Scientist: The target is an NPC2 homolog-like protein from Endopterygota: MLYKVAILLLFVACAYGYEDCGSKDGSVVSVTIANCDNDKKCVLKRNTNVSIEIAFTTNADSDTLTAVVHGVVLGVPLPFNLPNPDGCKDSGVSCPLRAGQSYTYKTSLPVLSSYPKVTVDVQWELKDKEGNDVVCILIPSQIK

The starting minibinder is: GEELSEEEEEELEKKYGKAIEEAIEKSKKGEVDLFAALLNIALEAHKEGLPYKELFKKYLKNQ

A model of the two together, with the target as the first chain:
Amino acid sequence: MLYKVAILLLFVACAYGYEDCGSKDGSVVSVTIANCDNDKKCVLKRNTNVSIEIAFTTNADSDTLTAVVHGVVLGVPLPFNLPNPDGCKDSGVSCPLRAGQSYTYKTSLPVLSSYPKVTVDVQWELKDKEGNDVVCILIPSQIK
Amino acid sequence: GEELSEEEEEELEKKYGKAIEEAIEKSKKGEVDLFAALLNIALEAHKEGLPYKELFKKYLKNQ
């Protein structure tokens, strides 16, 4: 009986081709990325915006939620400057966050024409007021 | 391939450290896209055989 529940949770996580990279003050429930439907490597097409949705729960209260994104290339995390790093604004998340509650964070990542065609792991963090990761995910991707 | 000497490595670290700092400052002014600028620096440093991971960690610690 416990076996069936564990298998279902694992299938949901594997279906979106992401890794948890250190979610401490929360847990990731699911990740949905537009244009990544049938591949372990997400295709990020230049001159487009890529929509992302992250469903998660929190373990701690927080008045704030800050999005921080890096592109990991050649083992080096390089920062992206997000247009909107405020996870409480225009994101589908109403702050404050309350421990034990579930939220769905939604936003877009612009993929600029100036980006080279490279393999990149997209590291997406949602940080609480203490600077701890409520969410940390790593999304294997290819810029095209 | 030969490894970089300690002197060569130090010179490249100064070169690329300065390039990283300049990219950060230009990005704050809206003159460059930070990710694209840093990626080009990383690719160049990699081609020259510089152990670039610690260099980037040092200069991007607060980013």

What does the site look like?

Colleague: It is a largely hydrophobic surface of strands and loops. The binder's second helix lies against target residues including Leu78, Phe80 and Tyr115, while its third helix follows the stretch from Leu74 to Pro79. Every residue we discuss numbered 70 or higher is the target's, and the rest are the binder's. All structures and binding effects here are computed predictions, not measurements.

Scientist: What does p.Leu43Phe/p.Lys53Glu/p.Leu60Glu do? Leu43 grazes Leu74, Lys53 lies against Gly75 and Val76, and Leu60 meets Pro79.

Colleague: It is strongly disfavored by the calculation, and the binder cannot be placed reliably. Carboxylates may suit this nonpolar stretch poorly, but no single mutation can be blamed.

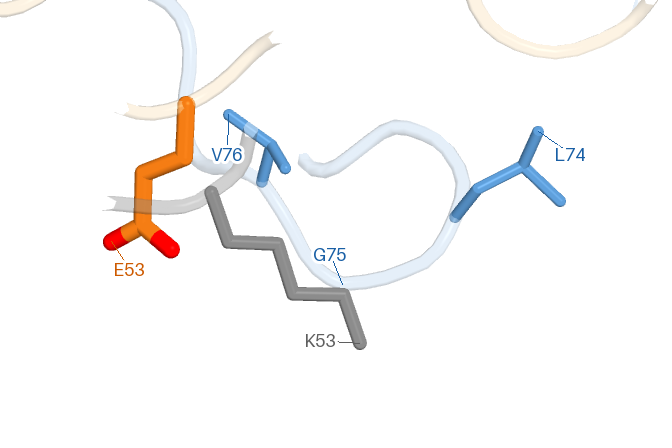
The p.Lys53Glu mutation is shown near Leu74, Gly75 and Val76, with the old side chain gray, the new one orange and target residues blue. Only one of the repeated predictions is pictured each time, with dashes for its possible hydrogen bonds; the text counts only contacts that most of the models share.

Scientist: How about p.Leu34Phe/p.Lys53Trp? Leu34 touches Pro79, and Lys53 touches Gly75 and Val76.

Colleague: That design underperforms in silico. Phe34 keeps Pro79, but Trp53 only brushes Val76. Although Leu43 gains Val118, Tyr52 loses its hydrogen bond to the Leu74 backbone, so added bulk may unsettle the third helix.

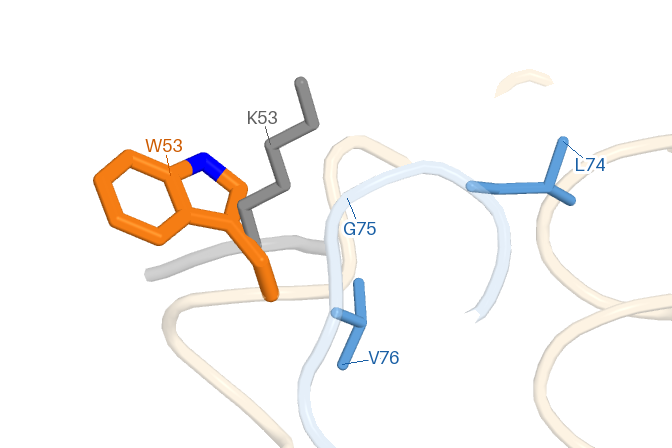
The p.Lys53Trp mutation appears with target Leu74, Gly75 and Val76.

Scientist: And p.Asp33Asn/p.Leu43Trp? Loop residue Asp33 meets Leu112 and Tyr115, while Leu43 skims Leu74.

Colleague: The pair is expected to hurt badly. Asn33 loses Tyr115, and Trp43 rests on Val118. Either the missing charge or the large indole could be responsible.

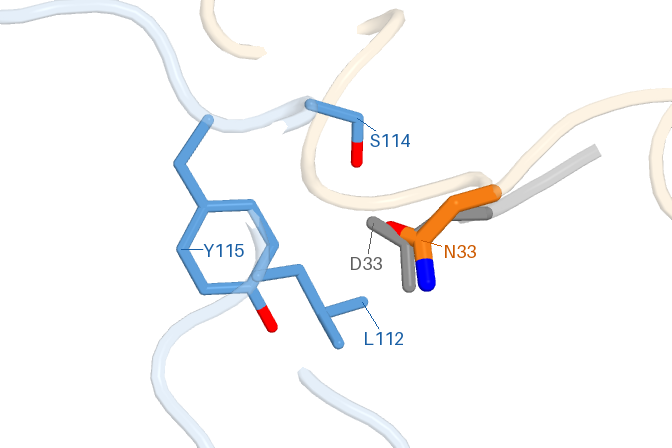
Target Leu112, Ser114 and Tyr115 are drawn around p.Asp33Asn.

Scientist: What about p.Asp33Glu/p.Gln63Lys, changing that same aspartate and the terminal glutamine beside Pro79?

Colleague: The score is about level, so the starting sequence remains the working design. Glu33 preserves the charge and both neighbors, which probably makes it an easy substitute. The Lys63 backbone adds a hydrogen bond to His70, without evident benefit.

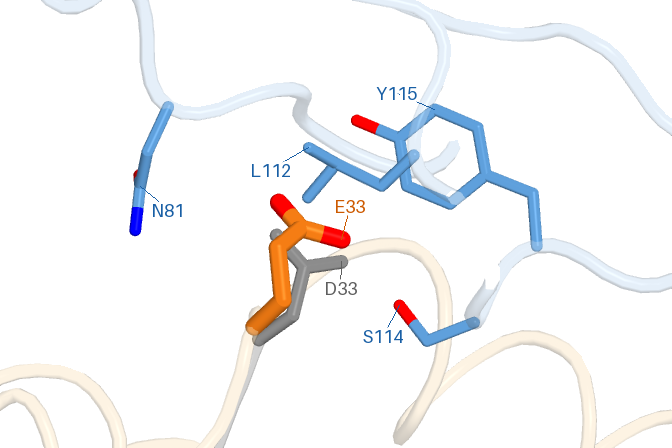
The p.Asp33Glu mutation appears with target Asn81, Leu112, Ser114 and Tyr115.

Scientist: Consider p.Ala42Val/p.Glu54Asp. Ala42, in the second helix, just reaches Leu74, and Glu54, in the third, has no stable target contact.

Colleague: This is favored by the calculation and becomes the working design. Val42 settles against Leu74 and Leu78, plausibly filling hydrophobic space that alanine leaves empty, though Asp54 may contribute. Elsewhere, Asp33 gains a hydrogen bond to Tyr115 and Gln63 one to His70, while Tyr52 lets go of Leu74.

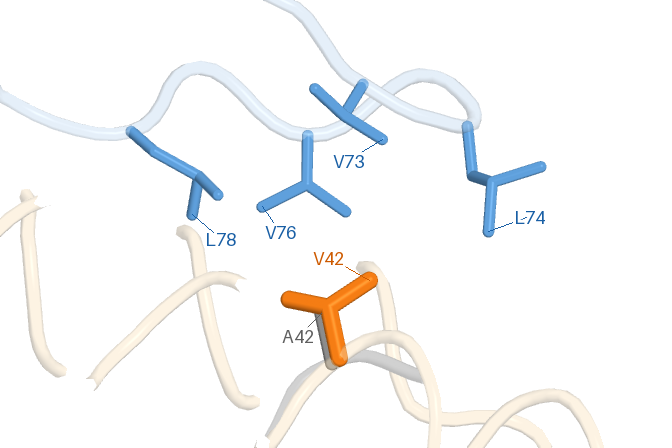
Target Val73, Leu74, Val76 and Leu78 are drawn around p.Ala42Val.

Scientist: What happens with p.Leu34Lys/p.Phe35Trp/p.Gln63Leu? Leu34 now meets Pro79 and Asn81; Phe35 sits among Gly71, Leu78, Phe80 and Tyr115; Gln63 contacts His70 and Pro79.

Colleague: It is expected to be a weaker binder. Trp35 reaches further and hydrogen bonds to the Gly71 backbone, and Lys34 bonds to Asn81. However, Leu63 disengages, and the hydrogen bonds from Ser27 to Asn81 and Asp33 to Tyr115 disappear. The new contacts may not repay those losses.

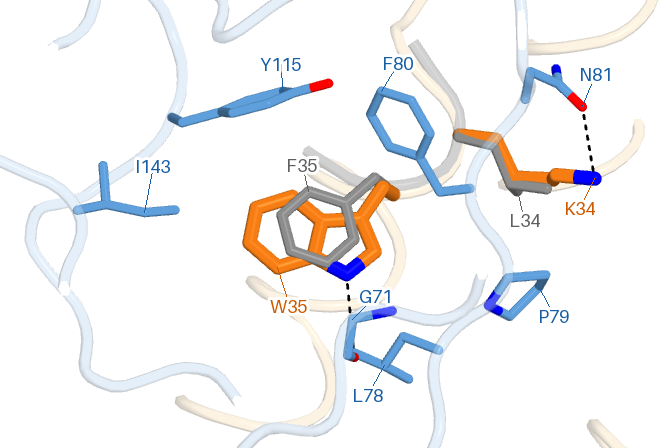
The p.Leu34Lys/p.Phe35Trp pair appears with target residues including Gly71, Pro79, Asn81 and Tyr115.

Scientist: And p.Lys57Arg/p.Leu60Glu, in the third helix? Lys57 brushes Gly75 and Pro77, and Leu60 leans on Pro79.

Colleague: That is inferior by the score. Arg57 finds no lasting partner, and Glu60 only grazes His70 and Pro77. A charged group is probably a poor replacement for leucine against a proline ring, consistent with the earlier Glu60 design.

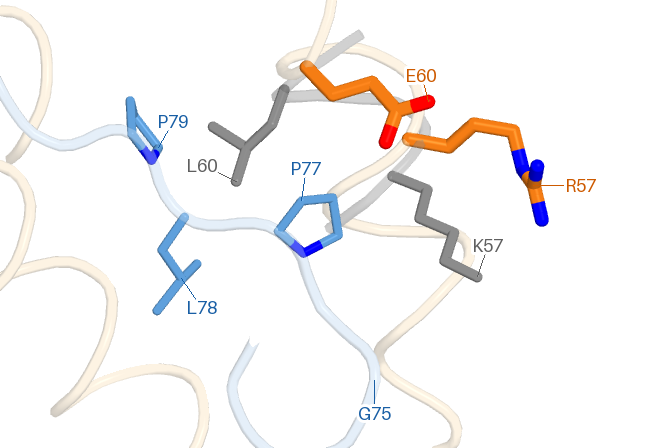
The p.Lys57Arg/p.Leu60Glu pair is shown with target Gly75, Pro77, Leu78 and Pro79.

Scientist: How does p.Asp33Glu/p.Leu38Met fare? Asp33 touches Leu112 and bonds to Tyr115, while Leu38 covers Leu78 and Pro79.

Colleague: The calculation sees little difference, so neither is kept. Glu33 reproduces the aspartate's contacts, and Met38 retains only Leu78. Val42 loses Leu74 and Leu78 as Tyr52 and Phe56 regain them, perhaps an even trade.

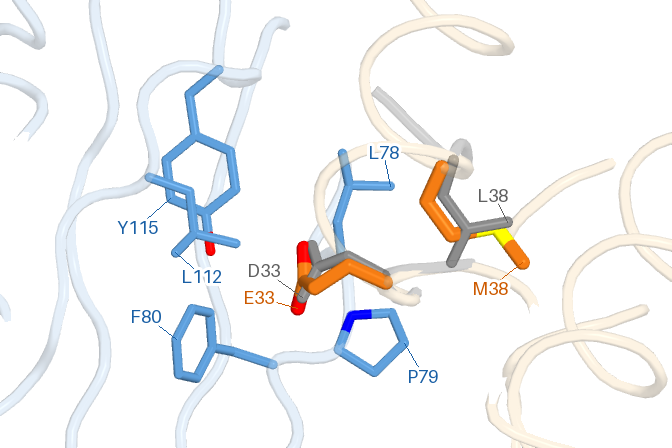
Target Leu78, Pro79, Leu112 and Tyr115 are drawn with p.Asp33Glu/p.Leu38Met.

Scientist: What of p.Glu9Lys/p.Glu31Lys/p.Leu39Ala? Neither glutamate holds a target contact, while Leu39 meets Val73, Leu78, Pro116 and Val118.

Colleague: It outperforms the working design in silico and replaces it. Ala39 keeps only Pro116, but Phe35 now also reaches Val73, Val120 and Ile143. A smaller residue one helical turn away may let the ring seat more deeply, although the charge reversals could also matter.

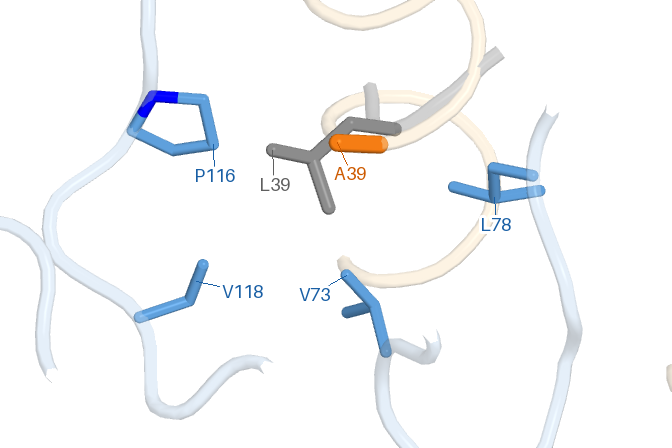
The p.Leu39Ala mutation appears with target Val73, Leu78, Pro116 and Val118.

Scientist: And p.Leu38Lys/p.Lys53His? Leu38 lies over Leu78 and Pro79, and Lys53 now touches just Gly75.

Colleague: A much weaker binder is expected. His53 hydrogen bonds to the Leu74 backbone, but Lys38 loses Pro79, and Phe35 withdraws from Val120 and Ile143. A charge amid the hydrophobic face may disturb the ring's seating.

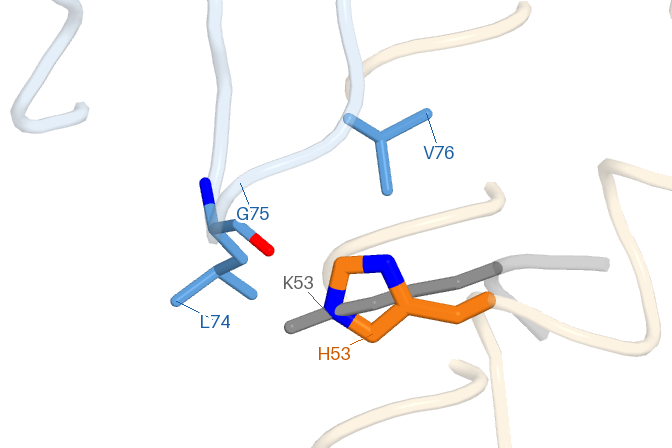
Target Leu74, Gly75 and Val76 are drawn around p.Lys53His.

Scientist: What about p.Leu34Met/p.Leu60Met, where both leucines touch Pro79?

Colleague: It is roughly neutral in silico and is not adopted. Both methionines maintain that contact, suggesting that another flexible nonpolar side chain can serve.

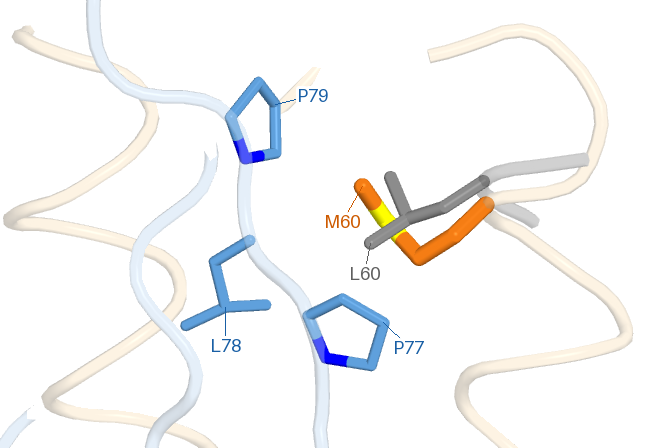
The p.Leu60Met mutation is shown with target Pro77, Leu78 and Pro79.

Scientist: And p.Glu21Lys/p.Ile24Leu, at first-helix positions with no regular target partner?

Colleague: The score hardly moves, and the working design stays. Tyr52 loosens from Leu74 and Lys53 from Gly75, but both new residues remain outside the interface, which may explain the tolerance.

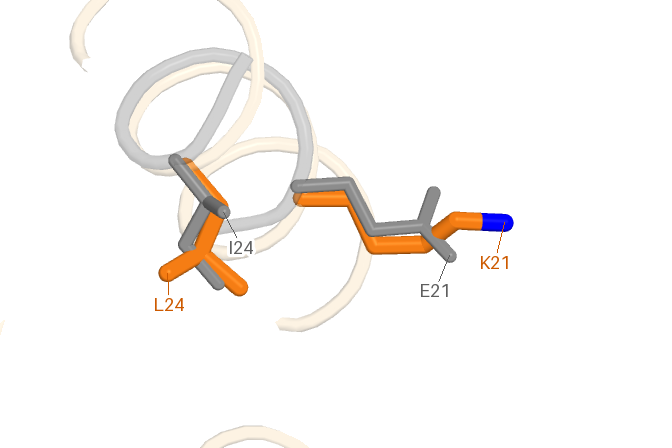
The p.Glu21Lys/p.Ile24Leu pair is shown with no target residue near enough to draw.

Scientist: What does p.Asp33Tyr/p.Leu34Thr do? Asp33 sits by Leu112 and Tyr115, and Leu34 by Pro79.

Colleague: It is far inferior by the score. Thr34 still meets Pro79, but Tyr33 loses Tyr115, as asparagine does. Removing the acid may be costly, or threonine's branched, polar side chain may suit the helix poorly.

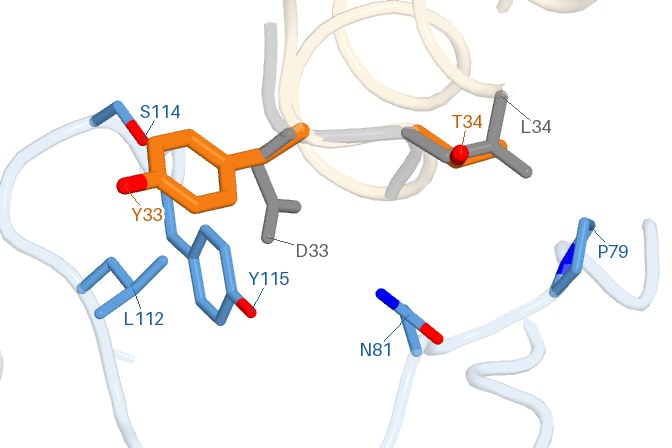
Target Pro79, Asn81, Leu112 and Tyr115 are drawn with p.Asp33Tyr/p.Leu34Thr.

Scientist: How about p.Phe35Asn/p.Gln63Asn? Phe35 is surrounded by Gly71, Val73, Leu78, Phe80, Tyr115, Val120 and Ile143, while Gln63 now skims His70.

Colleague: The calculation disfavors it heavily. Asn35 bonds to the Pro79 backbone but keeps only Phe80 and Tyr115 of the ring's neighbors, and Asn63 is disengaged. The likeliest explanation is that a small amide cannot fill this hydrophobic pocket.

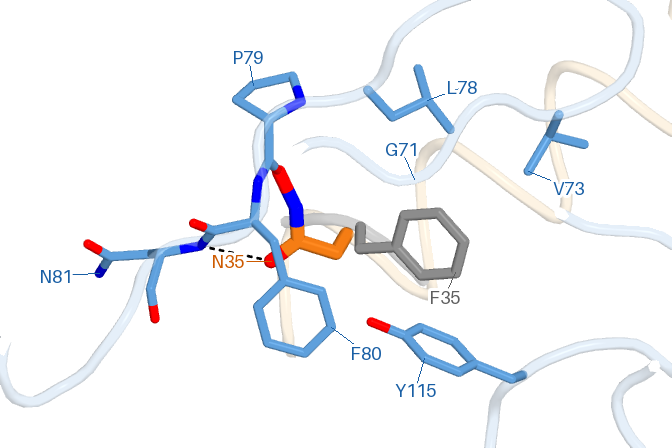
The p.Phe35Asn mutation appears with target residues including Val73, Leu78, Pro79, Phe80 and Tyr115.

Scientist: And p.Ala36Val/p.Ala39Leu/p.Val42Leu? Ala36 meets Ser114 and Tyr115, Ala39 meets Pro116, and Val42 spans Leu74, Val76 and Leu78.

Colleague: No real change is predicted, so these are not carried forward. Leu39 recovers its original contacts, Leu42 trades Leu74 for Val73, and Val36 keeps Tyr115. Meanwhile Phe35 loses Val73 and Tyr115, as if these side chains compete for the same surface.

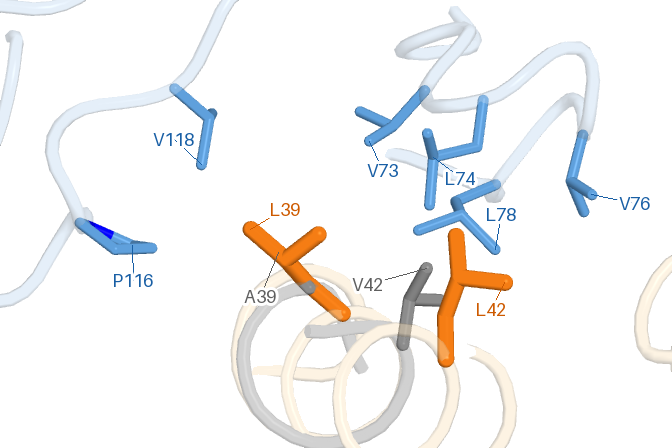
The p.Ala39Leu/p.Val42Leu pair is shown with target Val73, Leu74, Val76, Leu78, Pro116 and Val118.

Scientist: What about p.Ala36Gln/p.Phe56Leu? Ala36 borders Ser114 and Tyr115, and Phe56 rests on Val76 and Leu78.

Colleague: It about ties in silico, leaving the working design in place. Gln36 keeps both neighbors, and Leu56 keeps Val76. A restored hydrogen bond from Asp33 to Tyr115 may help offset the lost Leu78 contact.

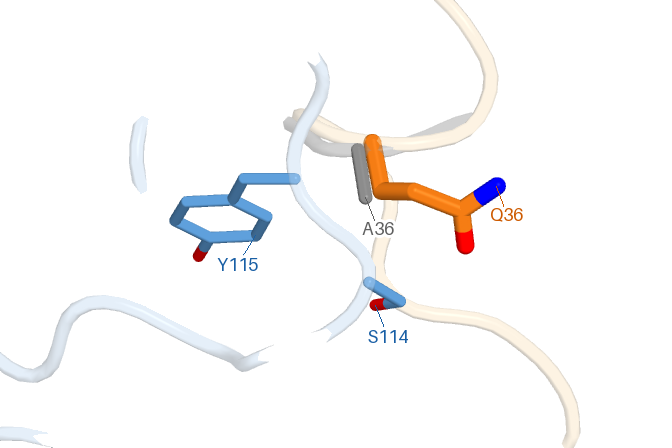
Target Ser114 and Tyr115 are drawn beside p.Ala36Gln.

Scientist: And p.Asp33Phe/p.Ala36Tyr? Both old residues touch Tyr115, with Asp33 also on Leu112 and Ala36 on Ser114.

Colleague: These are expected to hurt. Tyr36 reaches Tyr115 and Pro116, but Phe33 makes no lasting contact, and Phe35 loses Ile143. The added rings may be hard to accommodate along this target loop.

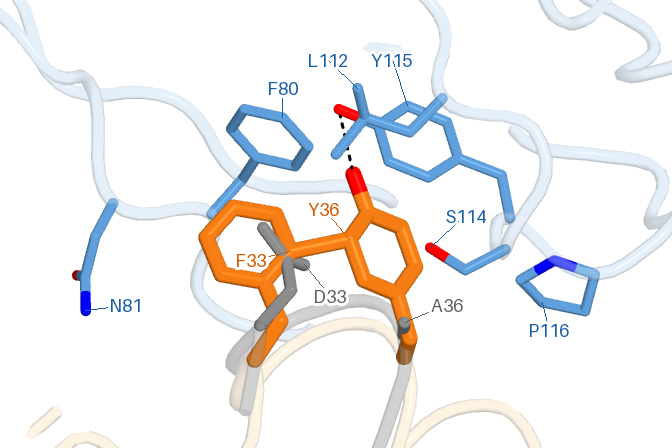
The p.Asp33Phe/p.Ala36Tyr pair appears with target residues including Leu112, Ser114, Tyr115 and Pro116.

Scientist: What happens with p.Lys31Glu/p.Leu50Phe? Both are loop positions without stable target contacts.

Colleague: The result is superior by the score and becomes the working design. Neither the restored Glu31 nor Phe50 engages the target, and Tyr52 lies less snugly against Leu74. The contacts do not explain this gain.

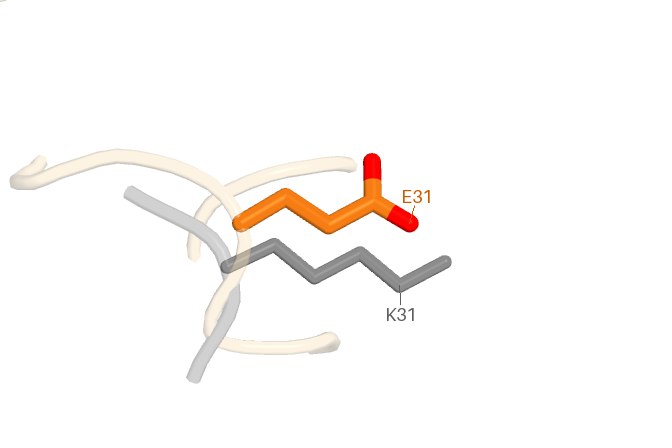
The p.Lys31Glu mutation is shown with no target residue close enough to draw.

Scientist: And p.Tyr52Asn/p.Lys53Tyr? Tyr52 hydrogen bonds to the Leu74 backbone and leans on Val76, while Lys53 touches Gly75.

Colleague: That underperforms in silico. Asn52 scarcely reaches Val76 and lacks the hydrogen bond, while Tyr53 moves onto Val76. A ring one position along apparently cannot replace what Tyr52 supplies.

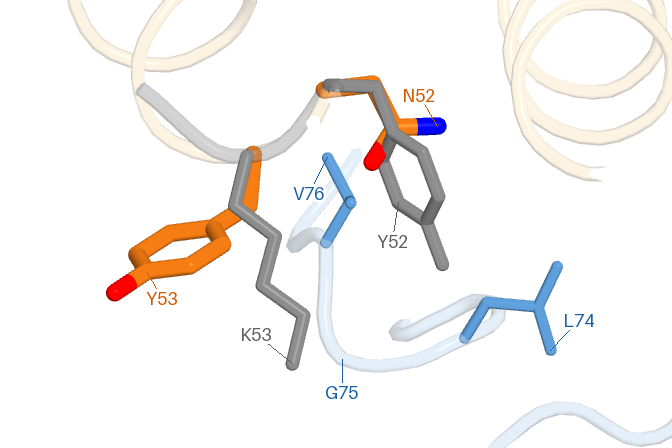
Target Leu74, Gly75 and Val76 are drawn with p.Tyr52Asn/p.Lys53Tyr.

Scientist: Which design is best overall?

Colleague: The one carrying p.Glu9Lys/p.Leu39Ala/p.Ala42Val/p.Leu50Phe/p.Glu54Asp. It is far superior to the start by the score, and its interface is confidently predicted. Its sequence is: GEELSEEEKEELEKKYGKAIEEAIEKSKKGEVDLFAALANIVLEAHKEGFPYKDLFKKYLKNQ

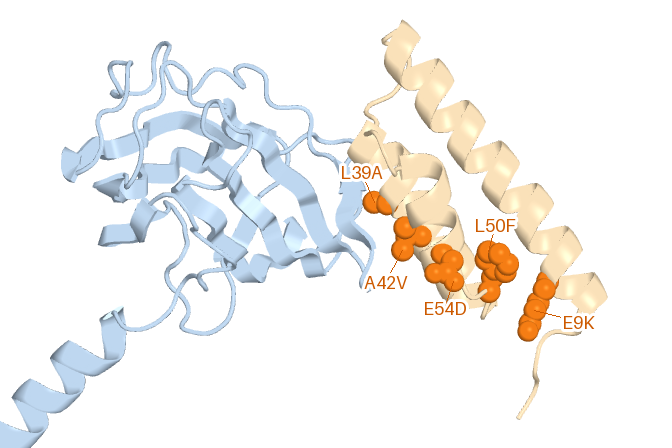
The whole final complex shows the target in pale blue and the binder in pale orange, with side chains that differ from the start as orange spheres.

Scientist: So what does this target want from a binder?

Colleague: The predictions favor a hydrophobic helical face built around Phe35, seated among the target's Val73, Leu78, Phe80, Tyr115, Val120 and Ile143. They favor leucine at 38 over Leu78 and valine at 42 against Leu74, Val76 and Leu78. Alanine at 39 seems to leave the ring room, although a bulkier combination at 36, 39 and 42 scores similarly.

At the edges, they favor aspartate or glutamate at 33 near Leu112, leucine or methionine at 34 and 60 near Pro79, Tyr52 bonded to the Leu74 backbone, and Lys53 beside Gly75. They disfavor designs that put charge at 38 or 60, remove the acid at 33, put an aromatic at 43, or replace Phe35, Tyr52 or Lys53. Since the mutations come in groups, these assignments are inferences. Still, several disfavored designs gain hydrogen bonds, so preserving the hydrophobic fit looks more valuable than adding polar contacts.